The starting design is an antibody Fv, a paired VH and VL, modelled against small ribosomal subunit protein eS24 from Thermoprotei.

Target sequence: MSVRSNEEERGKRFVIGENVEGYVVRERYNKLVGRRELEVVIDHMFKGTPKRSEMREALAKLYGVSTDLVIVKRILSEYGWGKSRARVHIYDNIERLKAFEPKHILRRHGLEGG

Starting design: VH: DVQLQESGPSLVKPSQTLSLTCSVTGDSSSIIAFSWIRKFPGNRLEYMGYVYDERMTIYNPSLKSRISITRDTSKNQYYLDLNSVTTEDTATYYCANGYLDYWGQGTLVTVSA VL: DIVLTQSPATLSVTPGNSVSLSCRASQSLYSNLHWYQQKSHESPRLLIKYALKLESGIPSRFRGRGRGTRFRLSINSVETEDFGMYFCQQNYDRHKTFGGGTKLEIK

Modelled complex:
Amino acid sequence: MSVRSNEEERGKRFVIGENVEGYVVRERYNKLVGRRELEVVIDHMFKGTPKRSEMREALAKLYGVSTDLVIVKRILSEYGWGKSRARVHIYDNIERLKAFEPKHILRRHGLEGG
Amino acid sequence: DVQLQESGPSLVKPSQTLSLTCSVTGDSSSIIAFSWIRKFPGNRLEYMGYVYDERMTIYNPSLKSRISITRDTSKNQYYLDLNSVTTEDTATYYCANGYLDYWGQGTLVTVSA
Amino acid sequence: DIVLTQSPATLSVTPGNSVSLSCRASQSLYSNLHWYQQKSHESPRLLIKYALKLESGIPSRFRGRGRGTRFRLSINSVETEDFGMYFCQQNYDRHKTFGGGTKLEIK
């Protein structure tokens, strides 16, 4: 259970792409893994669900970290075509990310090998 | 849009603590992570540190024993404290967001006897 | 620390000519390398993000390339407003670091 200030009610607002709003409605730090785990609500009324790459870039900008550290686990429609909910992980560093993410995710993000 | 502005003393004596404030105005909801950077007289930039929360706070290792970066979210203000300054800490100090695409205008701090 | 080595330290050019600036990293950054411009009496301005992506509002005469440990910034047909300092900055680690800079000056 996570109890936070006013941010739990609305969450931290950010923009995805040019005109889609996202809200970080829950976050917690998993220190056993070394990552921040987010729940994100996306309001994309009149638009399709944003691409994972757009979400990664927006959250990387919001938190001031590399997009390589941001992994969008899943995006689920919560309110039909107008809203979605996503689980997102932000790792402390690439080594932690490589330790806990499957190889197909690393390959998809250009992080496999040197 | 969003604006960042540094404030604080322009002159500090050796061995004292340099204390600076960064005030954020405009659409401050977009600034949740924060950085301090300084530029030395020879045009060298040095990243000083980053703050979001207690677990996402990073300090430049060369400054770790002397630096503290904190925030007051109710005032939209972020603070730099640098202890035990010497003349080698003379620099222009900038605040910026965590991504480093929004910068304050900078404030020159001279450390001199 | 990840060390970024920029060369040359100073580059003199006549407006209208093209230049290329180098940044070498002490370890692979993948694409986590940004370029900044700083003119006299101004704050740094982001030009290129993630090695290749031109920041909004930056003229298309600026181009970035590279990945891994070797990166370049090119300026085609240098204009008088382009003179100043150029820094590379790594975003691979949360302890960000800057290169030593290249001063672009009029010949």

The structures and outcomes described here all come from computation, and none has been measured in the lab. Residues are numbered sequentially along each chain, without an antibody numbering scheme. Binder residues carry a VH or VL label, and unlabelled residues belong to the target.

The Fv sits over a target helix that ends at Y63 and the loop that follows it. VH I32, A33, Y52 and M56 gather around Y63, while CDR-H2 reaches across the neighbouring strands, where VH Y52 hydrogen bonds to K12 and E27 and VH D53 forms a salt bridge with R36. From CDR-H3, VH Y99 and D101 meet K61. VL follows the stretch from G64 to D68 and extends to I94, K98 and the target's C-terminal tail.

Each trial makes one or more substitutions in the template, meaning the leading design at that point, and is judged against it.

Trial 1 combines VH I32L, VH G98P and VL Y92F, and predicted affinity is far lower. In the template, VH I32 rests against K12, L62 and Y63, VH G98 grazes G64, and VL Y92 lies against I94. The variant cannot be placed reliably on the target, so its contacts are unknown. Proline restricts the backbone much more than glycine and could distort CDR-H3, but the three effects cannot be separated.

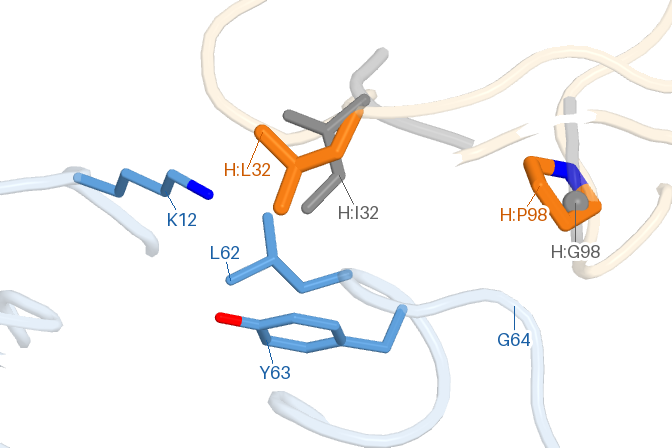
VH I32L and G98P near K12, L62, Y63 and G64, with old side chains in gray, new ones in orange and target residues in blue. In every panel, a dashed line is a polar contact in that particular model; some don't hold up in repeat predictions, and the text doesn't count them.

Trial 2 makes the single substitution VH A33D, which is expected to reduce affinity sharply. The alanine's methyl group sits against Y63, and with aspartate there the model finds no convincing binding mode. A likely reason is that a carboxylate is costly to bury beside an aromatic ring without a partner for its charge.

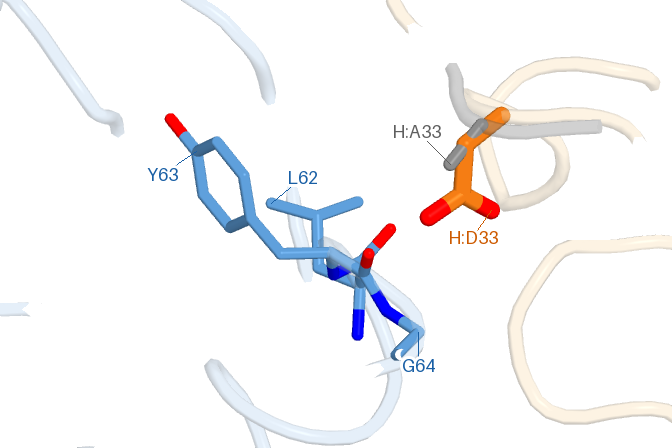
VH A33D laid onto the earlier design's pose, beside L62, Y63 and G64.

In trial 3, VL K96R lowers predicted affinity. Lysine and arginine both hydrogen bond to the backbone of G64. Elsewhere, VL Y50 gains a hydrogen bond to T67 and VL N91 settles against S66. These contacts do not account for the drop, and the template stays as it is.

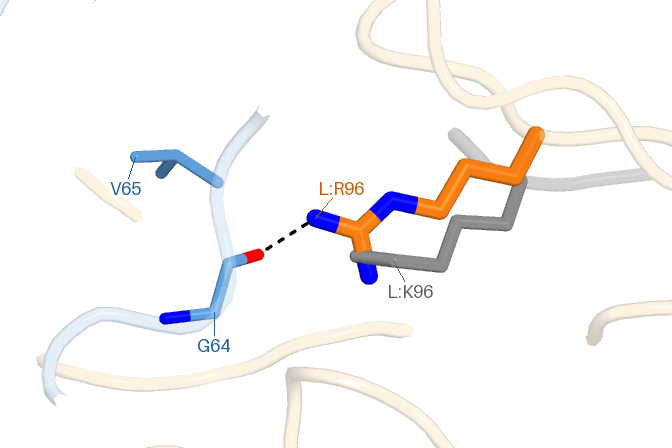
VL K96R with target residues G64 and V65.

Trial 4 tests VH R55I, and predicted affinity is higher. The arginine lies against Y29, but it also holds a positive charge close to the target's K31. Isoleucine keeps the contact with the aromatic ring and carries no charge, so the gain probably comes from relieving that repulsion. VH I55 becomes part of the template.

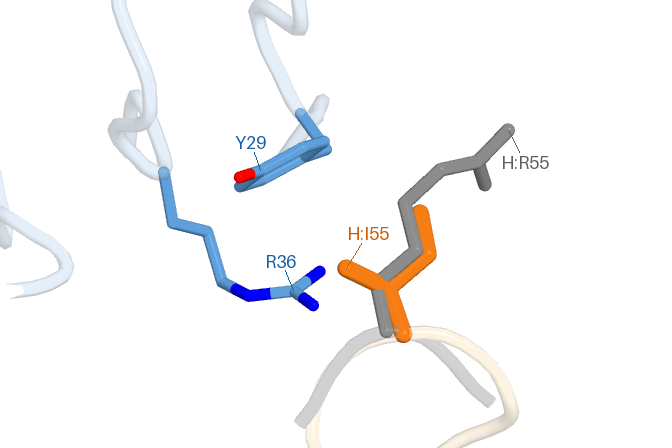
VH R55I with target residues Y29 and R36.

Trial 5 brings together VH I32E, Y50M and Y99Q, a set expected to reduce affinity greatly. Glutamate at VH 32 still touches L62 but gives up the isoleucine's contacts with K12 and Y63. Methionine at VH 50 lies against G64 and lacks the tyrosine's hydrogen bond to the Y63 backbone, and VH Y52 loses its packing with E27 and R36.

VH Q99 does make new contacts, including hydrogen bonds to the backbone of A60 and V65. They seem unable to make up for a looser hold around Y63, although no one substitution can be singled out.

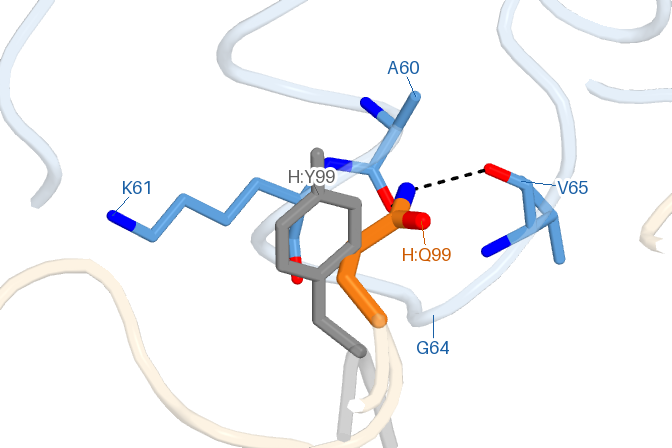
VH Y99Q among target residues A60, K61, G64 and V65.

With VH I32Y, VL N91S and VL D93N in trial 6, predicted affinity is about the same. Tyrosine at VH 32 keeps K12 and L62 but no longer meets Y63, while VH Y99 picks up A60. The shorter serine at VL 91 only brushes S66, where asparagine sat closely, and neither residue at VL 93 has a lasting contact. Small gains and losses may cancel, and the substitutions are not kept.

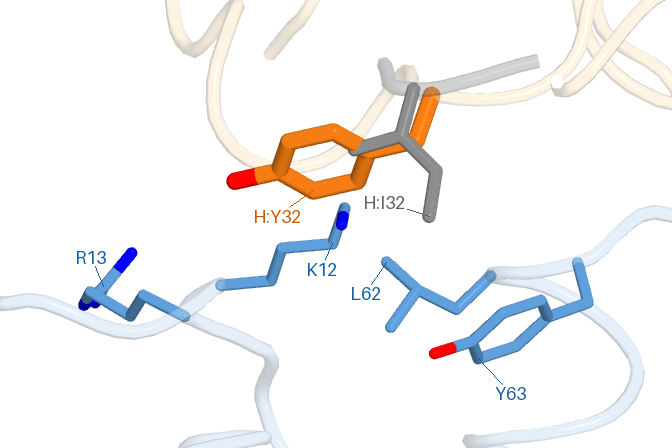
VH I32Y with target residues K12, R13, L62 and Y63.

Trial 7 introduces VH I55M, VH M56E and VL K49R, leaving predicted affinity essentially unchanged. Methionine at VH 55 keeps Y29 and also reaches K31, and arginine at VL 49 preserves the salt bridge with E57. Glutamate at VH 56 gains a salt bridge with R36, but it loses the methionine's contact with Y63 and comes close to the negative D92. The new ion pair may be paying for those costs, and the template is retained.

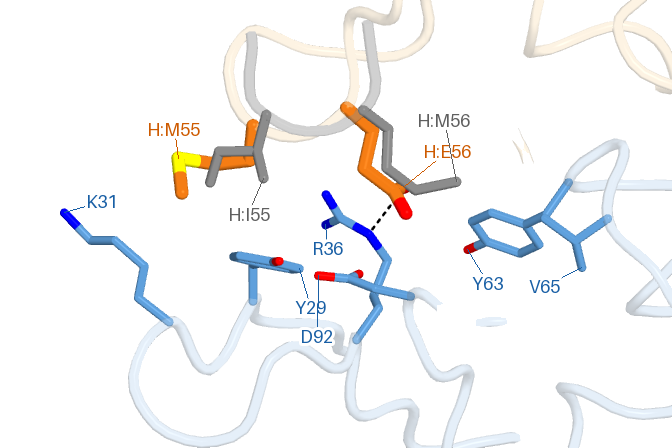
VH M56E and I55M near Y29, K31, R36, Y63 and D92.

VL N32G, the sole substitution in trial 8, is expected to reduce affinity. The asparagine hydrogen bonds to S66 and D68, whereas glycine makes only a glancing contact with D68. VL Y30 also slips off L111, and VL R67 loses its bond to the G110 backbone. New hydrogen bonds from VL Y50 to T67 and from VL Y92 to E95 apparently do not compensate. In this template, the loss of the side chain seems to loosen the hold of CDR-L1.

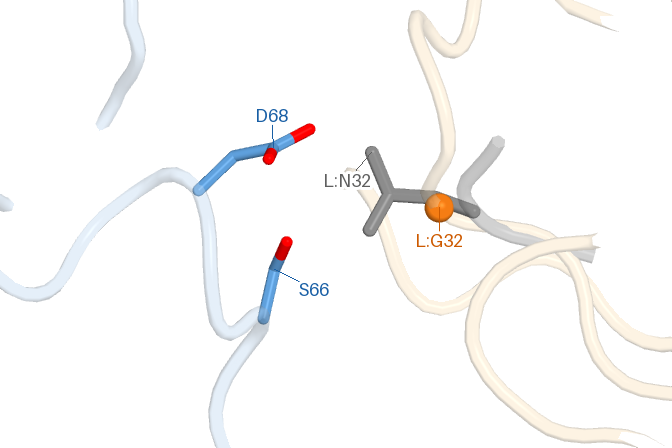
VL N32G with target residues S66 and D68.

Trial 9 changes VH S29G, VH D53H and VL Y50L together, and predicted affinity falls a long way. In the template, VH S29 skims R13, VH D53 pairs with R36 despite lying near E27, and VL Y50 rests on T67 and bonds to its backbone. No dependable complex emerges for the variant. Removing the negative partner of R36 is a plausible cause, but it is not tested separately.

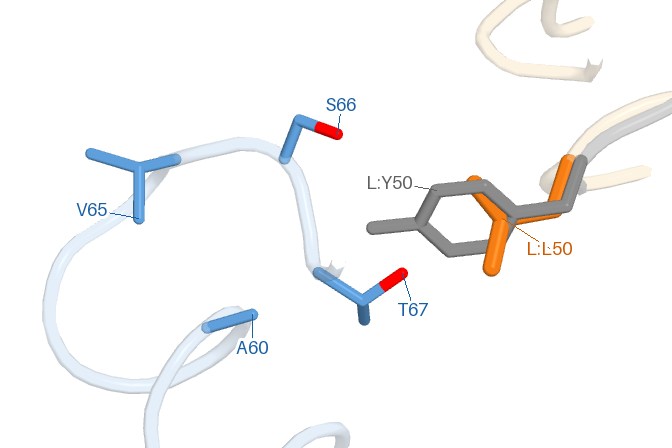
VL Y50L laid onto the earlier design's pose, near A60, V65, S66 and T67.

For trial 10, the substitutions are VH A33S, Y50L and D101K, and predicted affinity is much lower. The model cannot settle on a placement, so only the old contacts offer clues. VH A33 lightly touches L62 and Y63, VH Y50 bonds to the Y63 backbone, and VH D101 forms a salt bridge with K61. Leucine cannot supply the tyrosine's hydrogen bond, and a lysine facing K61 would turn attraction into repulsion. Either could contribute.

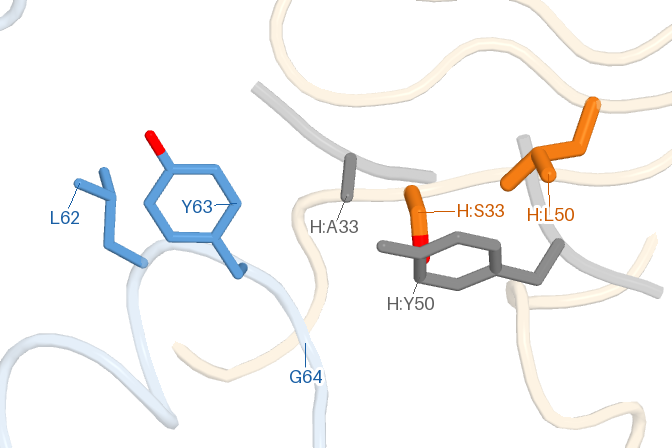
VH A33S and Y50L with target residues L62, Y63 and G64.

Trial 11 joins VH I55P with VL Y30H and N91S, and the combination is expected to reduce affinity. Proline still lies against Y29, while serine at VL 91 again weakens the contact with S66. The most visible change is at VL 30, where tyrosine bonds to K98 and leans on L111, but the shorter histidine just grazes D68. VL R67 also lets go of G110. Lost contact with the target's C-terminal region is a reasonable explanation, though the proline may play a part.

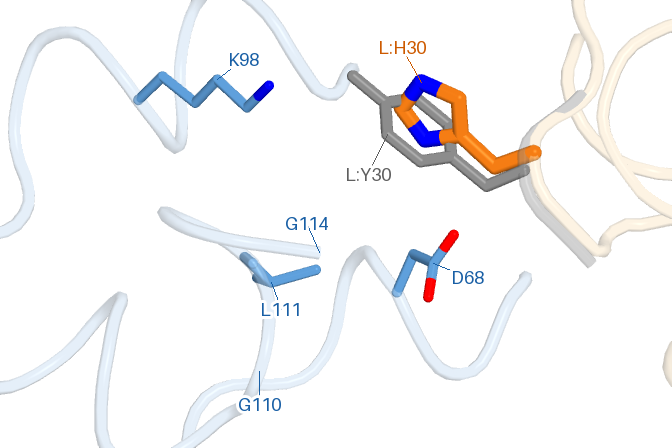
VL Y30H with target residues D68, K98, G110, L111 and G114.

In trial 12, VH D53Q, VH Y99T and VL R94F together give a steep drop in predicted affinity. The template has salt bridges from VH D53 to R36 and from VL R94 to D92, and neither replacement has the charge to sustain them. Threonine also offers K61 much less surface than VH Y99 does. Because the variant's position on the target is uncertain, these remain possible reasons only.

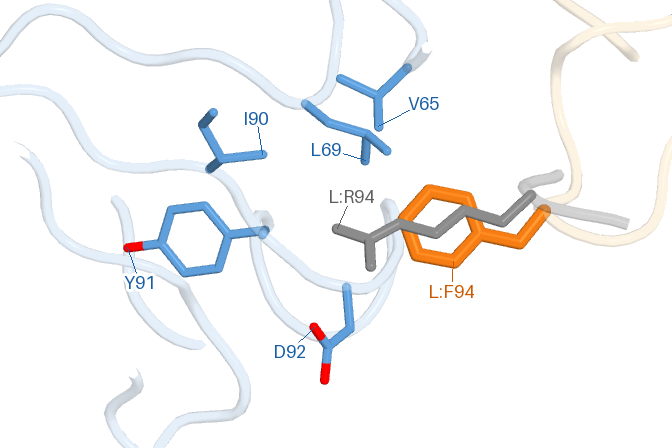
VL R94F laid onto the earlier design's pose, near V65, L69, I90, Y91 and D92.

Trial 13 applies VH S29I with VL L33V and Y50S, which is expected to enhance affinity. Isoleucine at VH 29 skims R13 much as serine did, and VL 33 has no persistent target contact before or after. Serine at VL 50 gives up the tyrosine's backbone hydrogen bond and keeps only a light touch on T67.

The new contacts appear elsewhere, as the backbone of VH S28 bonds to R13 and VH Y99 spreads onto A60 and G64. The Fv may be seating a little differently, but the credit belongs to the set as a whole. All three substitutions enter the template.

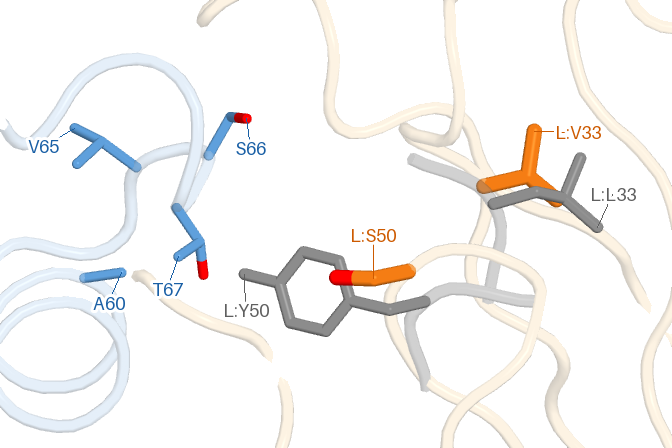
VL Y50S and L33V near A60, V65, S66 and T67.

Trial 14 makes VH S30R, Y99P and D101N, and predicted affinity is far below the template's. VH S30 has only faint contacts with E7, R13 and L62, but VH Y99 now covers A60, K61 and G64, and VH D101 pairs with K61. The variant yields no trustworthy binding geometry. Losing both the ring and the negative charge could leave CDR-H3 with little hold on the helix, and the added arginine might also be repelled by R13.

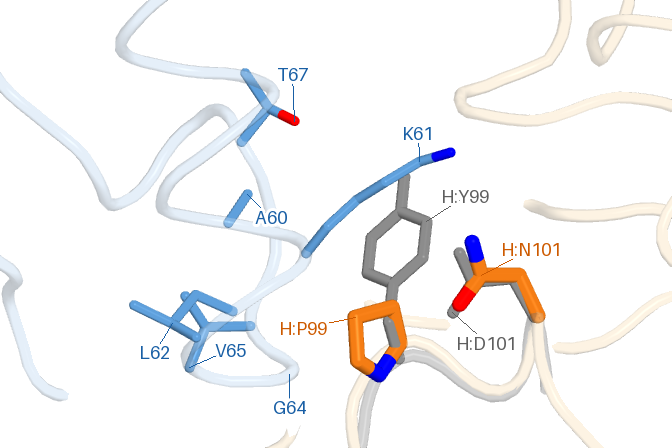
VH Y99P and D101N laid onto the earlier design's pose, near A60, K61, L62 and G64.

VL L29I, in trial 15, makes no appreciable difference to predicted affinity. Neither isomer has a regular contact with the target, although VL N91 gains one with S66. That is unsurprising for a conservative change away from the contact surface, and the template keeps its leucine.

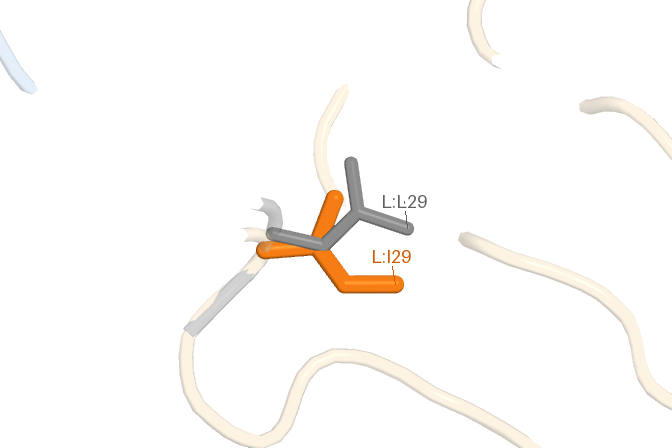
VL L29I, with no target residue close enough to be drawn.

Trial 16 combines VL N32G, Y92F and K96R, and predicted affinity rises. Glycine at VL 32 loses the asparagine's side-chain bonds, but this time its backbone hydrogen bonds to D68. VL S31 bonds to D68 through both backbone and side chain, and VL Y30 closes against it too. Phenylalanine at VL 92 keeps I94 and adds S66 and D68, while arginine at VL 96 retains the bond to G64. On the other side, VH S28 loses its bond to R13 and VH A33 eases away from Y63.

VL N32G and K96R each lowered predicted affinity alone in earlier templates, so context matters. Glycine may let CDR-L1 wrap around D68 once its surroundings include VL F92 or the changes from trial 13, but these trials cannot say which is needed. All three substitutions are carried forward.

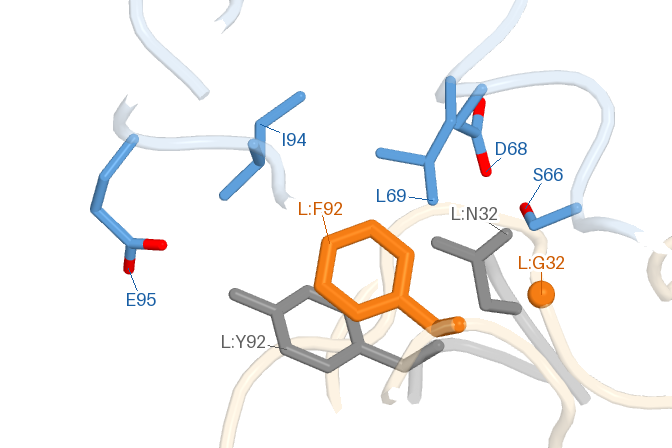
VL Y92F and N32G with target residues S66, D68, L69, I94 and E95.

Trial 17 tests VH Y50R, which is expected to reduce affinity severely. The tyrosine bonds to the Y63 backbone and lies against G64, whereas arginine makes only slight contact with G64. VH Y52 also loses its packing with E27, and VL F92 with D68. The methionine and leucine variants at VH 50 fared badly too, though alongside other changes. This suggests that the site needs a rigid ring that holds a hydroxyl in reach of the target backbone.

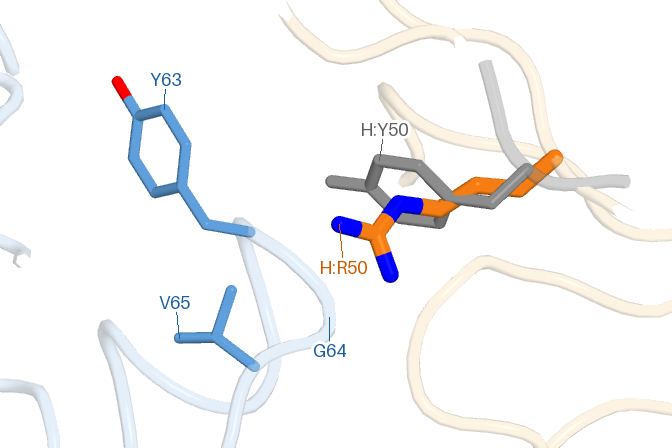
VH Y50R with target residues Y63, G64 and V65.

The best design overall is the one from trial 16, with a confidently modelled interface and a predicted affinity far higher than the starting design's. It carries VH S29I and R55I, together with VL N32G, L33V, Y50S, Y92F and K96R.

Final design: VH: DVQLQESGPSLVKPSQTLSLTCSVTGDSISIIAFSWIRKFPGNRLEYMGYVYDEIMTIYNPSLKSRISITRDTSKNQYYLDLNSVTTEDTATYYCANGYLDYWGQGTLVTVSA VL: DIVLTQSPATLSVTPGNSVSLSCRASQSLYSGVHWYQQKSHESPRLLIKSALKLESGIPSRFRGRGRGTRFRLSINSVETEDFGMYFCQQNFDRHRTFGGGTKLEIK

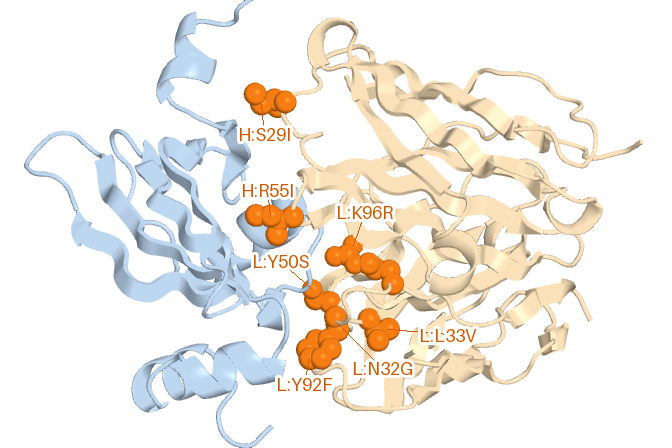
The whole final complex, with the target in pale blue, the binder in pale orange and side chains that differ from the start as orange spheres.

The predictions favor a binder centred on Y63 and the loop after it. That means tyrosine at VH 50 to bond to the backbone, tyrosine at VH 52 to span K12, E27, R36 and Y63, a hydrophobic side chain at VH 32, and a small uncharged one at VH 33. Beside Y29 and K31, they prefer a nonpolar residue such as isoleucine at VH 55. They also support keeping VH D53 opposite R36 and VH Y99 and D101 against K61, although those positions were only changed in groups.

On the VL side, the favored arrangement surrounds D68 with hydrogen bonds from VL S31 and the backbone of VL G32. Aromatic rings at VL 30 and 92 cover D68 and I94, with the VL Y30 hydroxyl reaching K98, and VL R96 bonds to the G64 backbone. VL G32 and R96 are favored only in the combination tested, and VL 50 can be as small as serine. The predictions argue against aspartate at VH 33, arginine at VH 50, a positive charge beside K31, and sets of substitutions that remove the negative partners of R36 or K61.